Interviewer: What is the target?

Designer: A Rhizobium methylated-DNA--[protein]-cysteine S-methyltransferase, possibly just one domain of it. Enzymes of this family repair alkylated guanine in DNA.

Interviewer: The target sequence is MMPANSHGGTVKKVTLLTEHLSTPIGTLILFSEEDGTLRLADWEDLSERMNKLLIRHFGINGLINRAINQRSPSHEALEAYFDGDLNALANVRVKTSGTPFQIKVWEQLCLIPPGSTISYAELALRVGNPAGTRAVGAANGANFINIVVPCHRVIGSDASLTGYGSGLSRKRWLLDHENGAKLLFV

The starting design, a 63-residue minibinder, is NEIELLLEMDPEFKKLFEALLEEREENREEAKGLPPEERKEYEEYDDEVFARFIREYIELKRQ

The predicted pose of the binder on its target:
């Protein structure tokens, strides 16, 4: 298994093309490669976390060489998702990087359809490590392609909405949206 | 050494270094639920994140 971008030497320029998408639950920042492959999607108001994710997965290059982008296929798909077309995300190309364990977890997340949830314990079973609920929770929380890789669809065994780094109100909203429930704002 | 000097003299390096160190400690604690081979791979990946940061920061400062 090959860790991402572990080579030494000179700093390479890497262009992540940046877009802002307004949603009912905040502004989502999208980072794509030039071919449209989505590499990161995170919330504007969580910029410190977003910067850490950029460093973790792209090194300092992810902080240094960014450009404003036009509308990508992932931008259009996410707009359709928020407008109610829950299957619009099916054709979004993503590219993740991480440990073999993280990749297994994120692959299993992508198998959870909109409107469905599983527990952290069930996710641990699906990745072949039933004793590893804490590690699965950590990998779930390390997801850096929000919504398209649906970490929000994993809940506690008592149906609690624990462990969502983008905020429990966003998790509730996304789950309600996917179940067709009306938006509940007090 | 060069890392010690940066920690002492460069507040932004210190902030980022300490954040990455804290994250590595949390990841190591959470990785204890993995089988030994997977835990080792997880920890090695996370250590490389840390090492890459140091290498790239030092290289950037020399430019």

Where does it sit?

Designer: Across helices and loops of the target, around Lys52 to Asn61, Ser97 to Lys104 and Arg134 to Ala138. The structures and outcomes all come from comparing computer predictions, and none is measured. Each mutant is built on, and judged against, the best design so far, the incumbent.

Interviewer: Do Tyr45Glu and Glu56Arg together do anything to binding?

Designer: Yes, they are predicted to weaken it greatly. In the binder's third helix, Tyr45 rests on target Gly98 and Thr99, while Glu56 lies against target Ile60 and hydrogen-bonds to its backbone. The mutant has no reliable pose, and either mutation could be responsible.

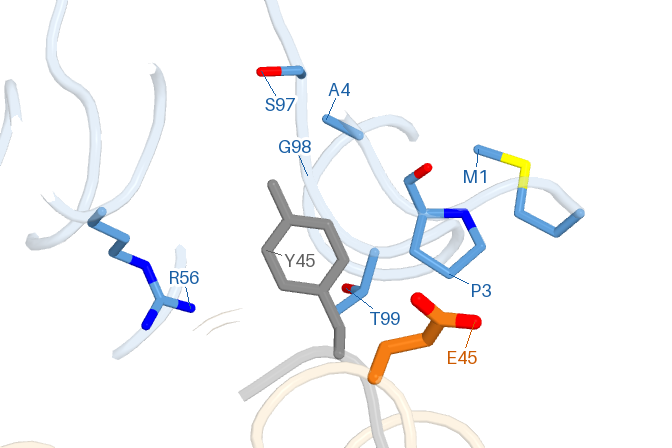
Tyr45Glu overlaid on the incumbent's pose near target Arg56, Gly98 and Thr99, with the old side chain gray, the new one orange and target residues blue. The close-ups each come from a single predicted structure, whose polar contacts are dashed; the text follows the consensus of the predictions, so the two can differ.

Interviewer: What does Tyr45Thr do to affinity?

Designer: It sharply reduces predicted affinity, again leaving no trustworthy pose. Glycine exposes flat backbone that a ring can cover, and threonine is probably too short to do that at target Gly98.

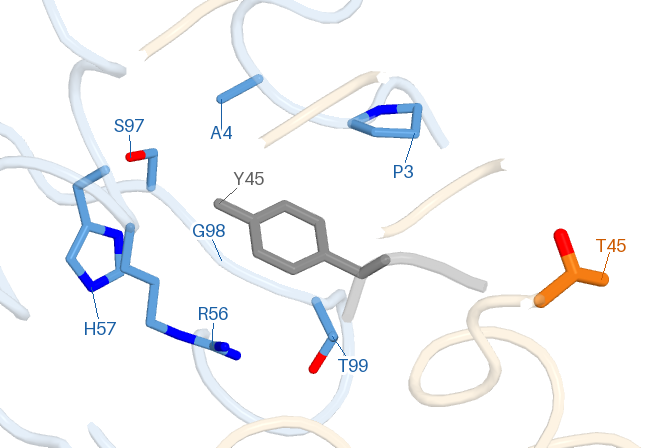
Tyr45Thr overlaid on the incumbent's pose near target Ser97, Gly98 and Thr99.

Interviewer: What's the binding verdict on Tyr42Leu?

Designer: Favorable: stronger predicted binding, making this the incumbent. Binder Tyr42, also in the third helix, touches target Thr99 and Gln102, and leucine keeps only Thr99. Elsewhere, binder Leu16 gains target Ile55, while binder Glu56 stops packing against target Ile60. These contacts don't clearly explain the gain.

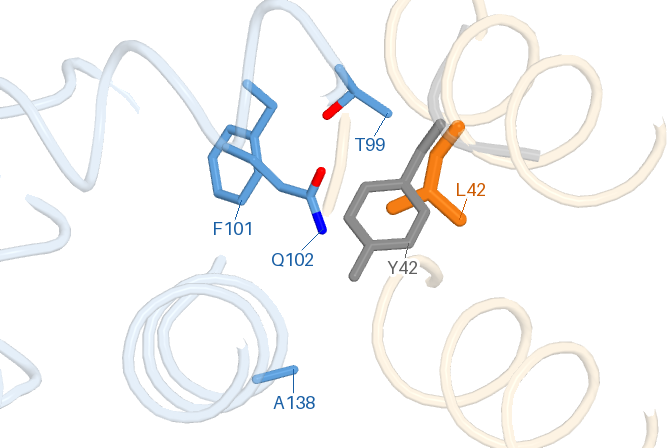
Tyr42Leu beside target Thr99, Phe101 and Gln102.

Interviewer: Do Glu41Asp and Leu42Tyr change binding at all?

Designer: Yes, they strengthen it greatly in the prediction, and both carry forward. Binder Glu41 only grazes target Thr99 and Pro100, whereas the shorter aspartate settles against Pro100. The restored Tyr42 covers target Thr99, Phe101 and Gln102. Binder Glu38 also gains target Phe101, and binder Tyr45 packs and hydrogen-bonds with target His57, though binder Leu16 and Glu30 lose target Ile55 and Arg134, respectively.

This mutant differs from the start only by Glu41Asp, so the gain over the start belongs to that mutation. Perhaps the shorter side chain lets the helix seat better.

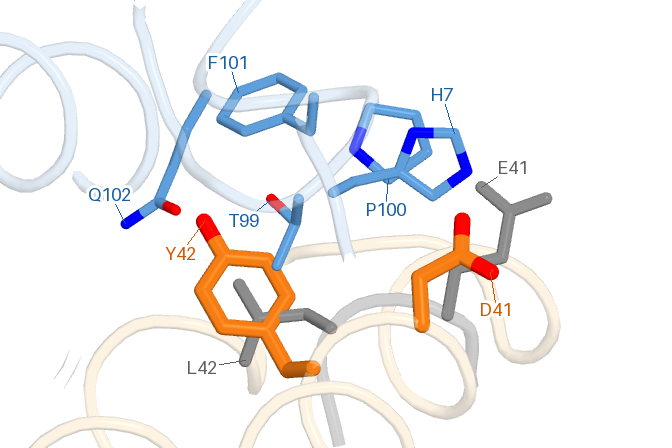
Leu42Tyr and Glu41Asp beside target Thr99, Pro100, Phe101 and Gln102.

Interviewer: How do Leu16Asn, Gly33Asp and Tyr45Phe affect affinity?

Designer: They leave predicted affinity about the same, so the incumbent stays. Binder position 16, in the second helix, only skims target Ile55 either way, and the new loop aspartate just brushes target Arg134. Binder Phe45 loses the hydrogen bond but keeps the ring's contacts with target Arg56, His57, Gly98 and Thr99, adding Pro3.

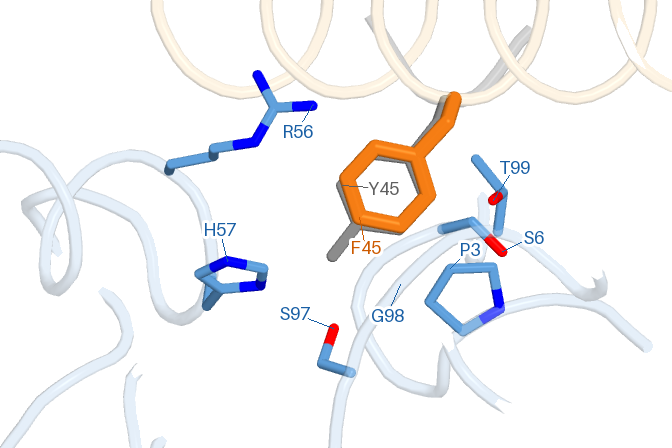
Tyr45Phe among target Pro3, Arg56, His57, Gly98 and Thr99.

Interviewer: And the verdict on Arg52Ile with Glu56Arg?

Designer: Unfavorable: far weaker predicted binding, with no dependable pose. Binder Arg52 hydrogen-bonds to the backbone of target Arg56 and His57 and lies against Phe58 and Gly59. Binder Glu56 bonds to the backbone of target Ile60 and Asn61. Isoleucine's side chain cannot hydrogen-bond, and arginine cannot replace glutamate as an acceptor, so either loss might matter.

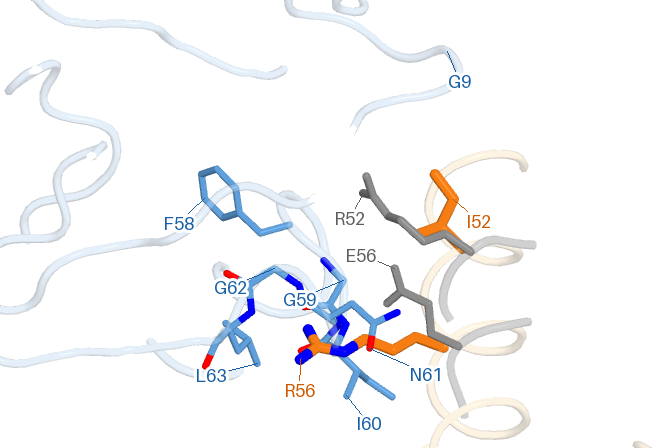
Glu56Arg and Arg52Ile overlaid on the incumbent's pose near target Phe58, Gly59, Ile60 and Asn61.

Interviewer: Do Glu23Asp and Tyr45Phe do anything to binding?

Designer: Not really, they're predicted to be neutral. Binder Glu23, in the second helix, hardly reaches target Arg56, while aspartate forms a salt bridge with target Lys52. Binder Phe45 keeps the ring's packing and adds target Ser97, but its hydrogen bond goes, as does binder Glu56's to target Asn61. The new bridge brings no net benefit.

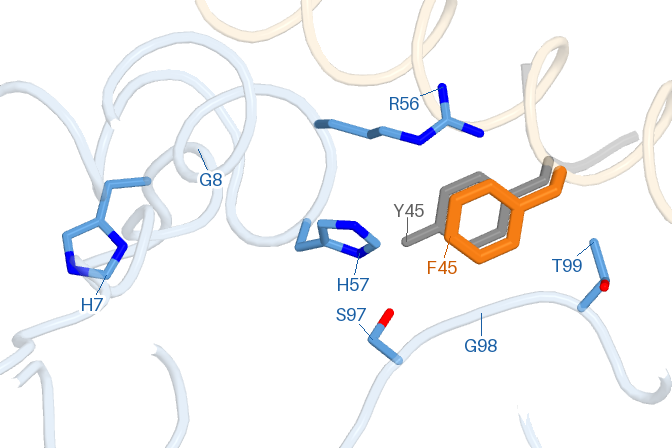
Tyr45Phe among target Arg56, His57, Ser97, Gly98 and Thr99.

Interviewer: What does Tyr45Phe alone do to affinity?

Designer: It leaves predicted affinity essentially alone, and the incumbent stands. Removing the hydroxyl breaks the hydrogen bond to target His57, but the ring still covers target Arg56, His57, Gly98 and Thr99, plus Ser97. Given threonine's result, the ring appears to be what counts.

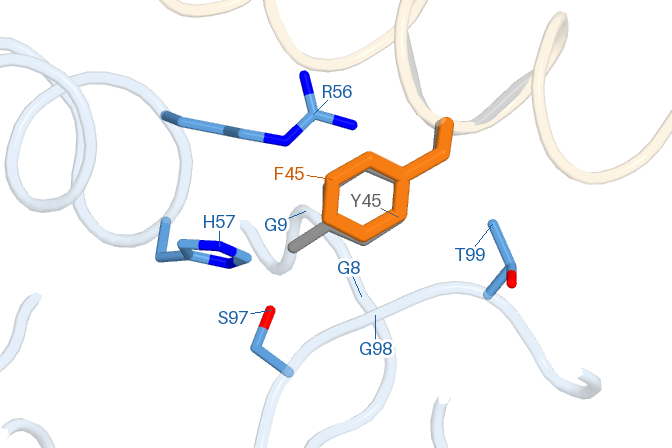
Tyr45Phe beside target Arg56, His57 and Ser97 to Thr99.

Interviewer: What's the verdict on Glu30Asp with Glu48Arg?

Designer: Indifferent: no real change in predicted binding. Binder position 30, in the second helix, touches target Ala138 with either acid. Binder position 48 has no lasting target contact before or after, which may be why reversing its charge is tolerated.

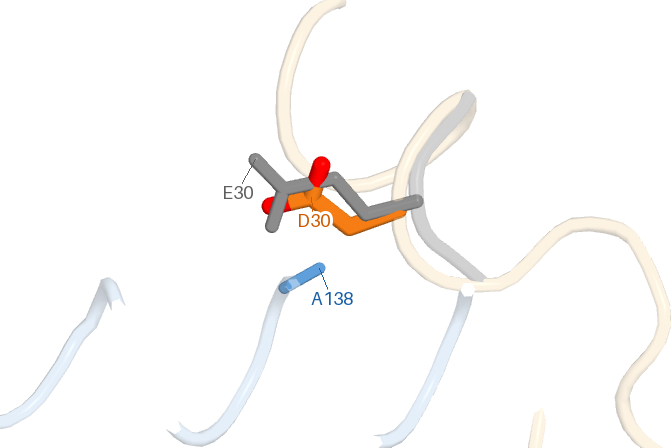
Glu30Asp beside target Ala138.

Interviewer: Do Glu23Asp, Tyr45Glu and Asp46Ser affect binding?

Designer: Yes, they weaken it greatly in the model. Binder Asp23 gains salt bridges with target Lys52 and Arg56. But binder Glu45 barely reaches the surface the ring covered, and Ser46 gives up Asp46's salt bridge to target Arg56. Peripheral charge pairs apparently cannot make up for those losses, whose separate costs are unknown.

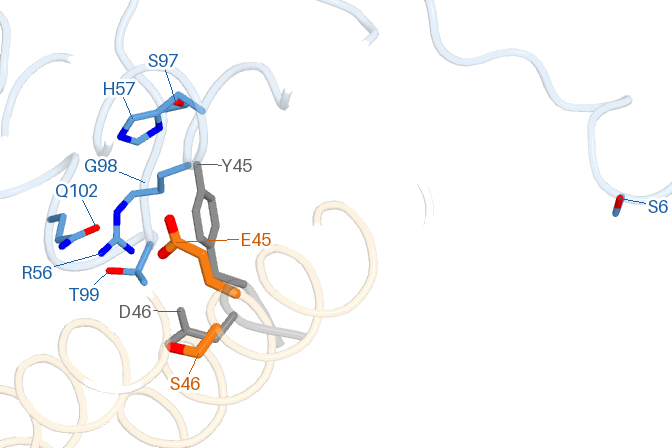
Tyr45Glu and Asp46Ser near target Arg56, His57, Gly98 and Thr99.

Interviewer: What do Val49Gln and Tyr57His do to affinity?

Designer: They reduce predicted affinity steeply, and no convincing pose emerges. In the third helix, binder Val49 rests on target Arg56 and binder Tyr57 on target Ile60. Both replacements are more polar, which may suit arginine's hydrocarbon stem and isoleucine poorly, but neither is tested alone.

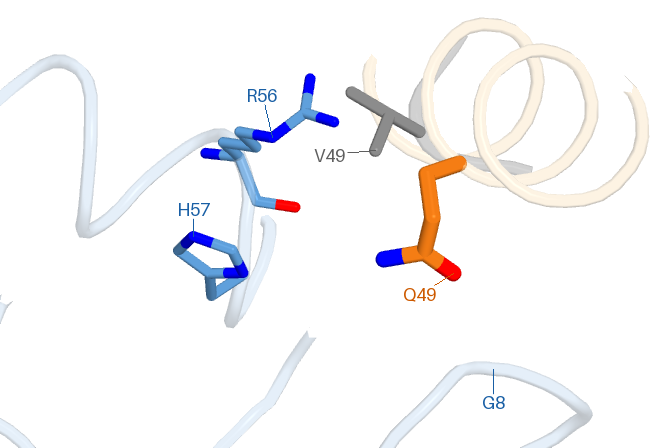
Val49Gln overlaid on the incumbent's pose near target Arg56 and His57.

Interviewer: What's the verdict on Ala19Met, Glu30Asp and Tyr45Phe?

Designer: Favorable: predicted binding is stronger, and all three enter the incumbent. Binder Ala19, in the second helix, scarcely reaches target Lys52, whereas methionine lies against it. Binder Asp30 keeps target Ala138, Phe45 keeps the ring's packing without the hydrogen bond, and binder Glu29 gains a backbone hydrogen bond with target Arg134. Since the other mutations appeared in neutral mutants, methionine meeting lysine's long stem is a plausible cause, but it isn't isolated.

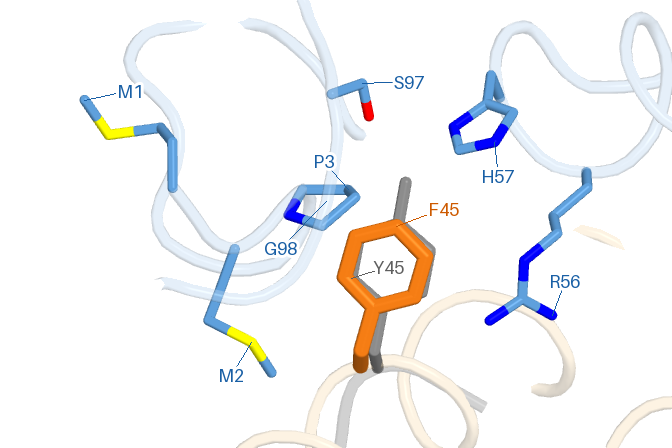
Tyr45Phe beside target Arg56, His57, Ser97 and Gly98.

Interviewer: Does Glu44Asp do anything to binding?

Designer: Not really, it's neutral in the prediction. Neither acid at this third-helix position holds a target contact. Target Arg134 loses a salt bridge with binder Glu29 and gains a backbone hydrogen bond with binder Lys32, to no net effect.

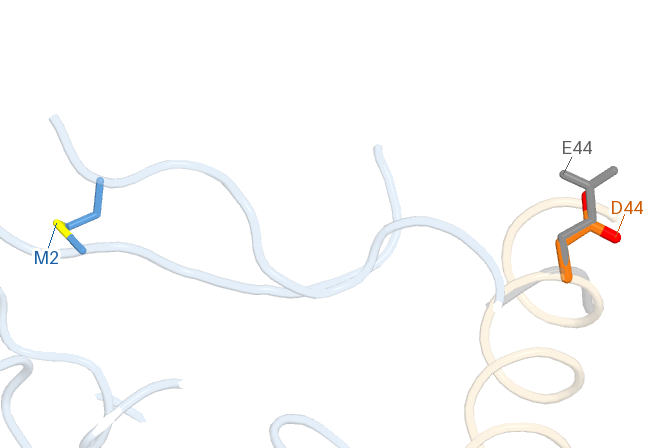
Glu44Asp near target Met2.

Interviewer: How does affinity respond to Met19Lys, Glu48Leu and Leu60Thr?

Designer: Predicted affinity falls a long way, and the pose becomes unreliable. Lysine puts a positive charge where binder Met19 met target Lys52, and threonine shortens binder Leu60, which rested on target Ile60. Repulsion or lost packing could explain it. Binder Glu48 had no stable contact to lose, though its mutation can't be cleared.

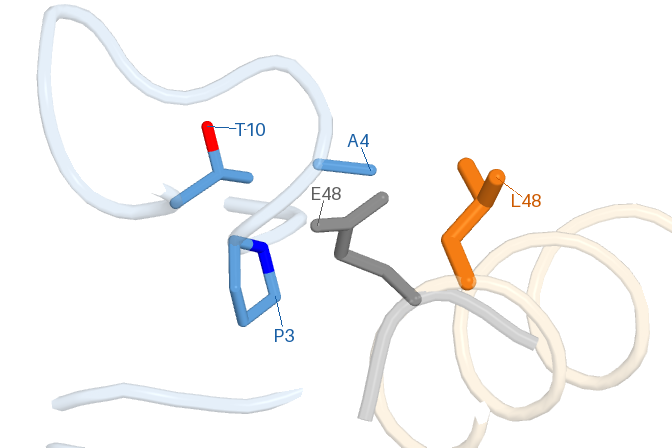
Glu48Leu overlaid on the incumbent's pose near target Pro3, Ala4 and Thr10.

Interviewer: And the verdict on Tyr57Ser with Leu60Phe?

Designer: Unfavorable: weaker predicted binding. Both binder residues originally press against target Ile60. Serine hardly reaches it, and phenylalanine only brushes target Asn61. Binder Glu29 also loses its backbone bond with target Arg134. Binder Leu16 gains target Ile55 and binder Glu38 forms a salt bridge with target Lys104, but uncovering Ile60 seems to cost more.

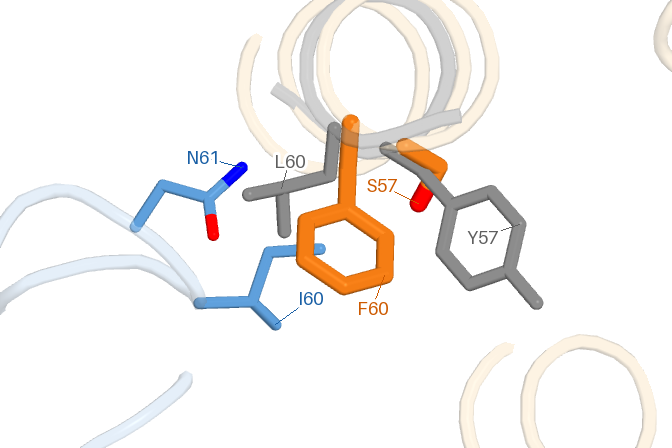
Leu60Phe and Tyr57Ser beside target Ile60 and Asn61.

Interviewer: Do Glu23Asp, Glu29Lys and Glu48Val change binding at all?

Designer: Not really, the prediction is neutral. Binder position 23 goes from grazing target Lys52 and Arg56 to forming salt bridges with them. Binder Lys29 loses glutamate's salt bridge and backbone bond with target Arg134, and position 48 stays out of contact. The gains and losses may cancel, or each may matter little.

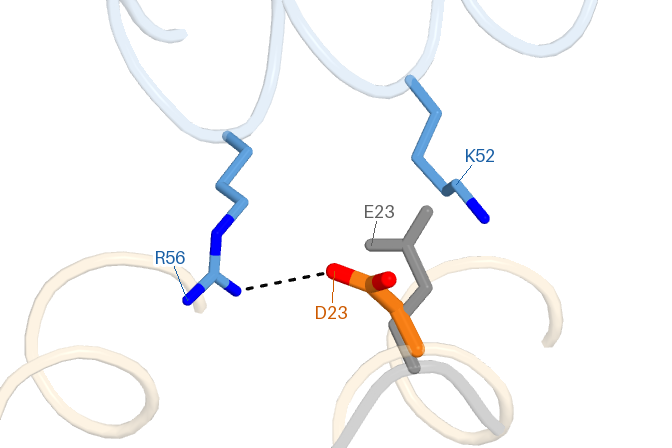
Glu23Asp beside target Lys52 and Arg56.

Interviewer: What does Arg52Thr do to affinity?

Designer: It leaves predicted affinity about where it was. Binder Arg52 bonds to the backbone of target Arg56 and lies against Phe58 and Gly59, while threonine barely meets Gly59. Those contacts look dispensable. That casts suspicion on Glu56Arg in the earlier pairing with Arg52Ile, although isoleucine could behave differently from threonine.

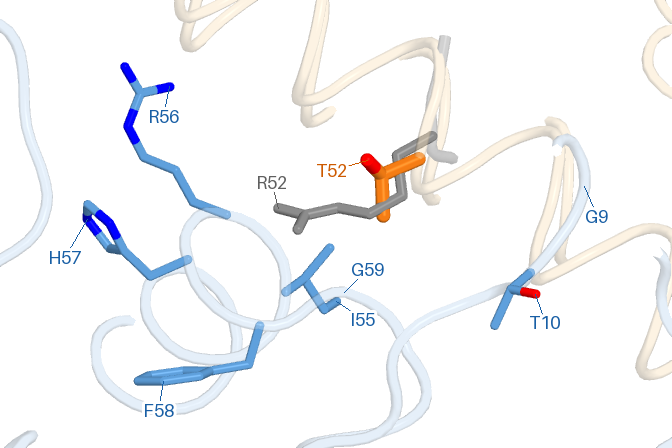
Arg52Thr beside target Arg56, Phe58 and Gly59.

Interviewer: Which design is best overall?

Designer: The one carrying Ala19Met, Glu30Asp, Glu41Asp and Tyr45Phe. It has a confidently modelled interface and is predicted to bind far better than the start.

Its sequence is NEIELLLEMDPEFKKLFEMLLEEREENREDAKGLPPEERKDYEEFDDEVFARFIREYIELKRQ

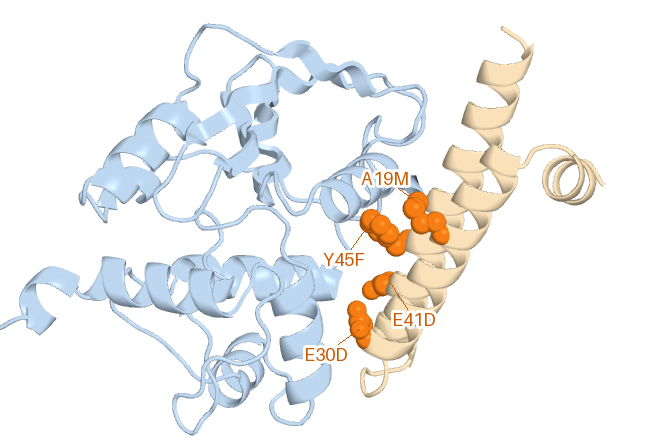
The final complex, with the target pale blue, the binder pale orange and side chains that differ from the start as orange spheres.

Interviewer: So what does this target want from a binder?

Designer: The predictions favor an aromatic ring at binder position 45, tyrosine or phenylalanine, over target Arg56, His57, Gly98 and Thr99. They favor a short Asp41 against target Pro100, with Tyr42 alongside on target Thr99, Phe101 and Gln102, although leucine did better there when position 41 was glutamate.

Less certainly, because the mutations came in groups, they favor binder Met19 against target Lys52, and binder Asp46 and Val49 at target Arg56. The same goes for binder Glu56 at the backbone of target Ile60, with Tyr57 and Leu60 covering its side chain. Binder positions 44 and 48 look tolerant, and position 52 accepts threonine.

The predictions argue against a small or acidic residue at binder position 45, and probably against positive charge at 19 or 56 and smaller, polar replacements around target Ile60. Extra salt bridges at the edge bring no evident gain, so preserving the packing comes first.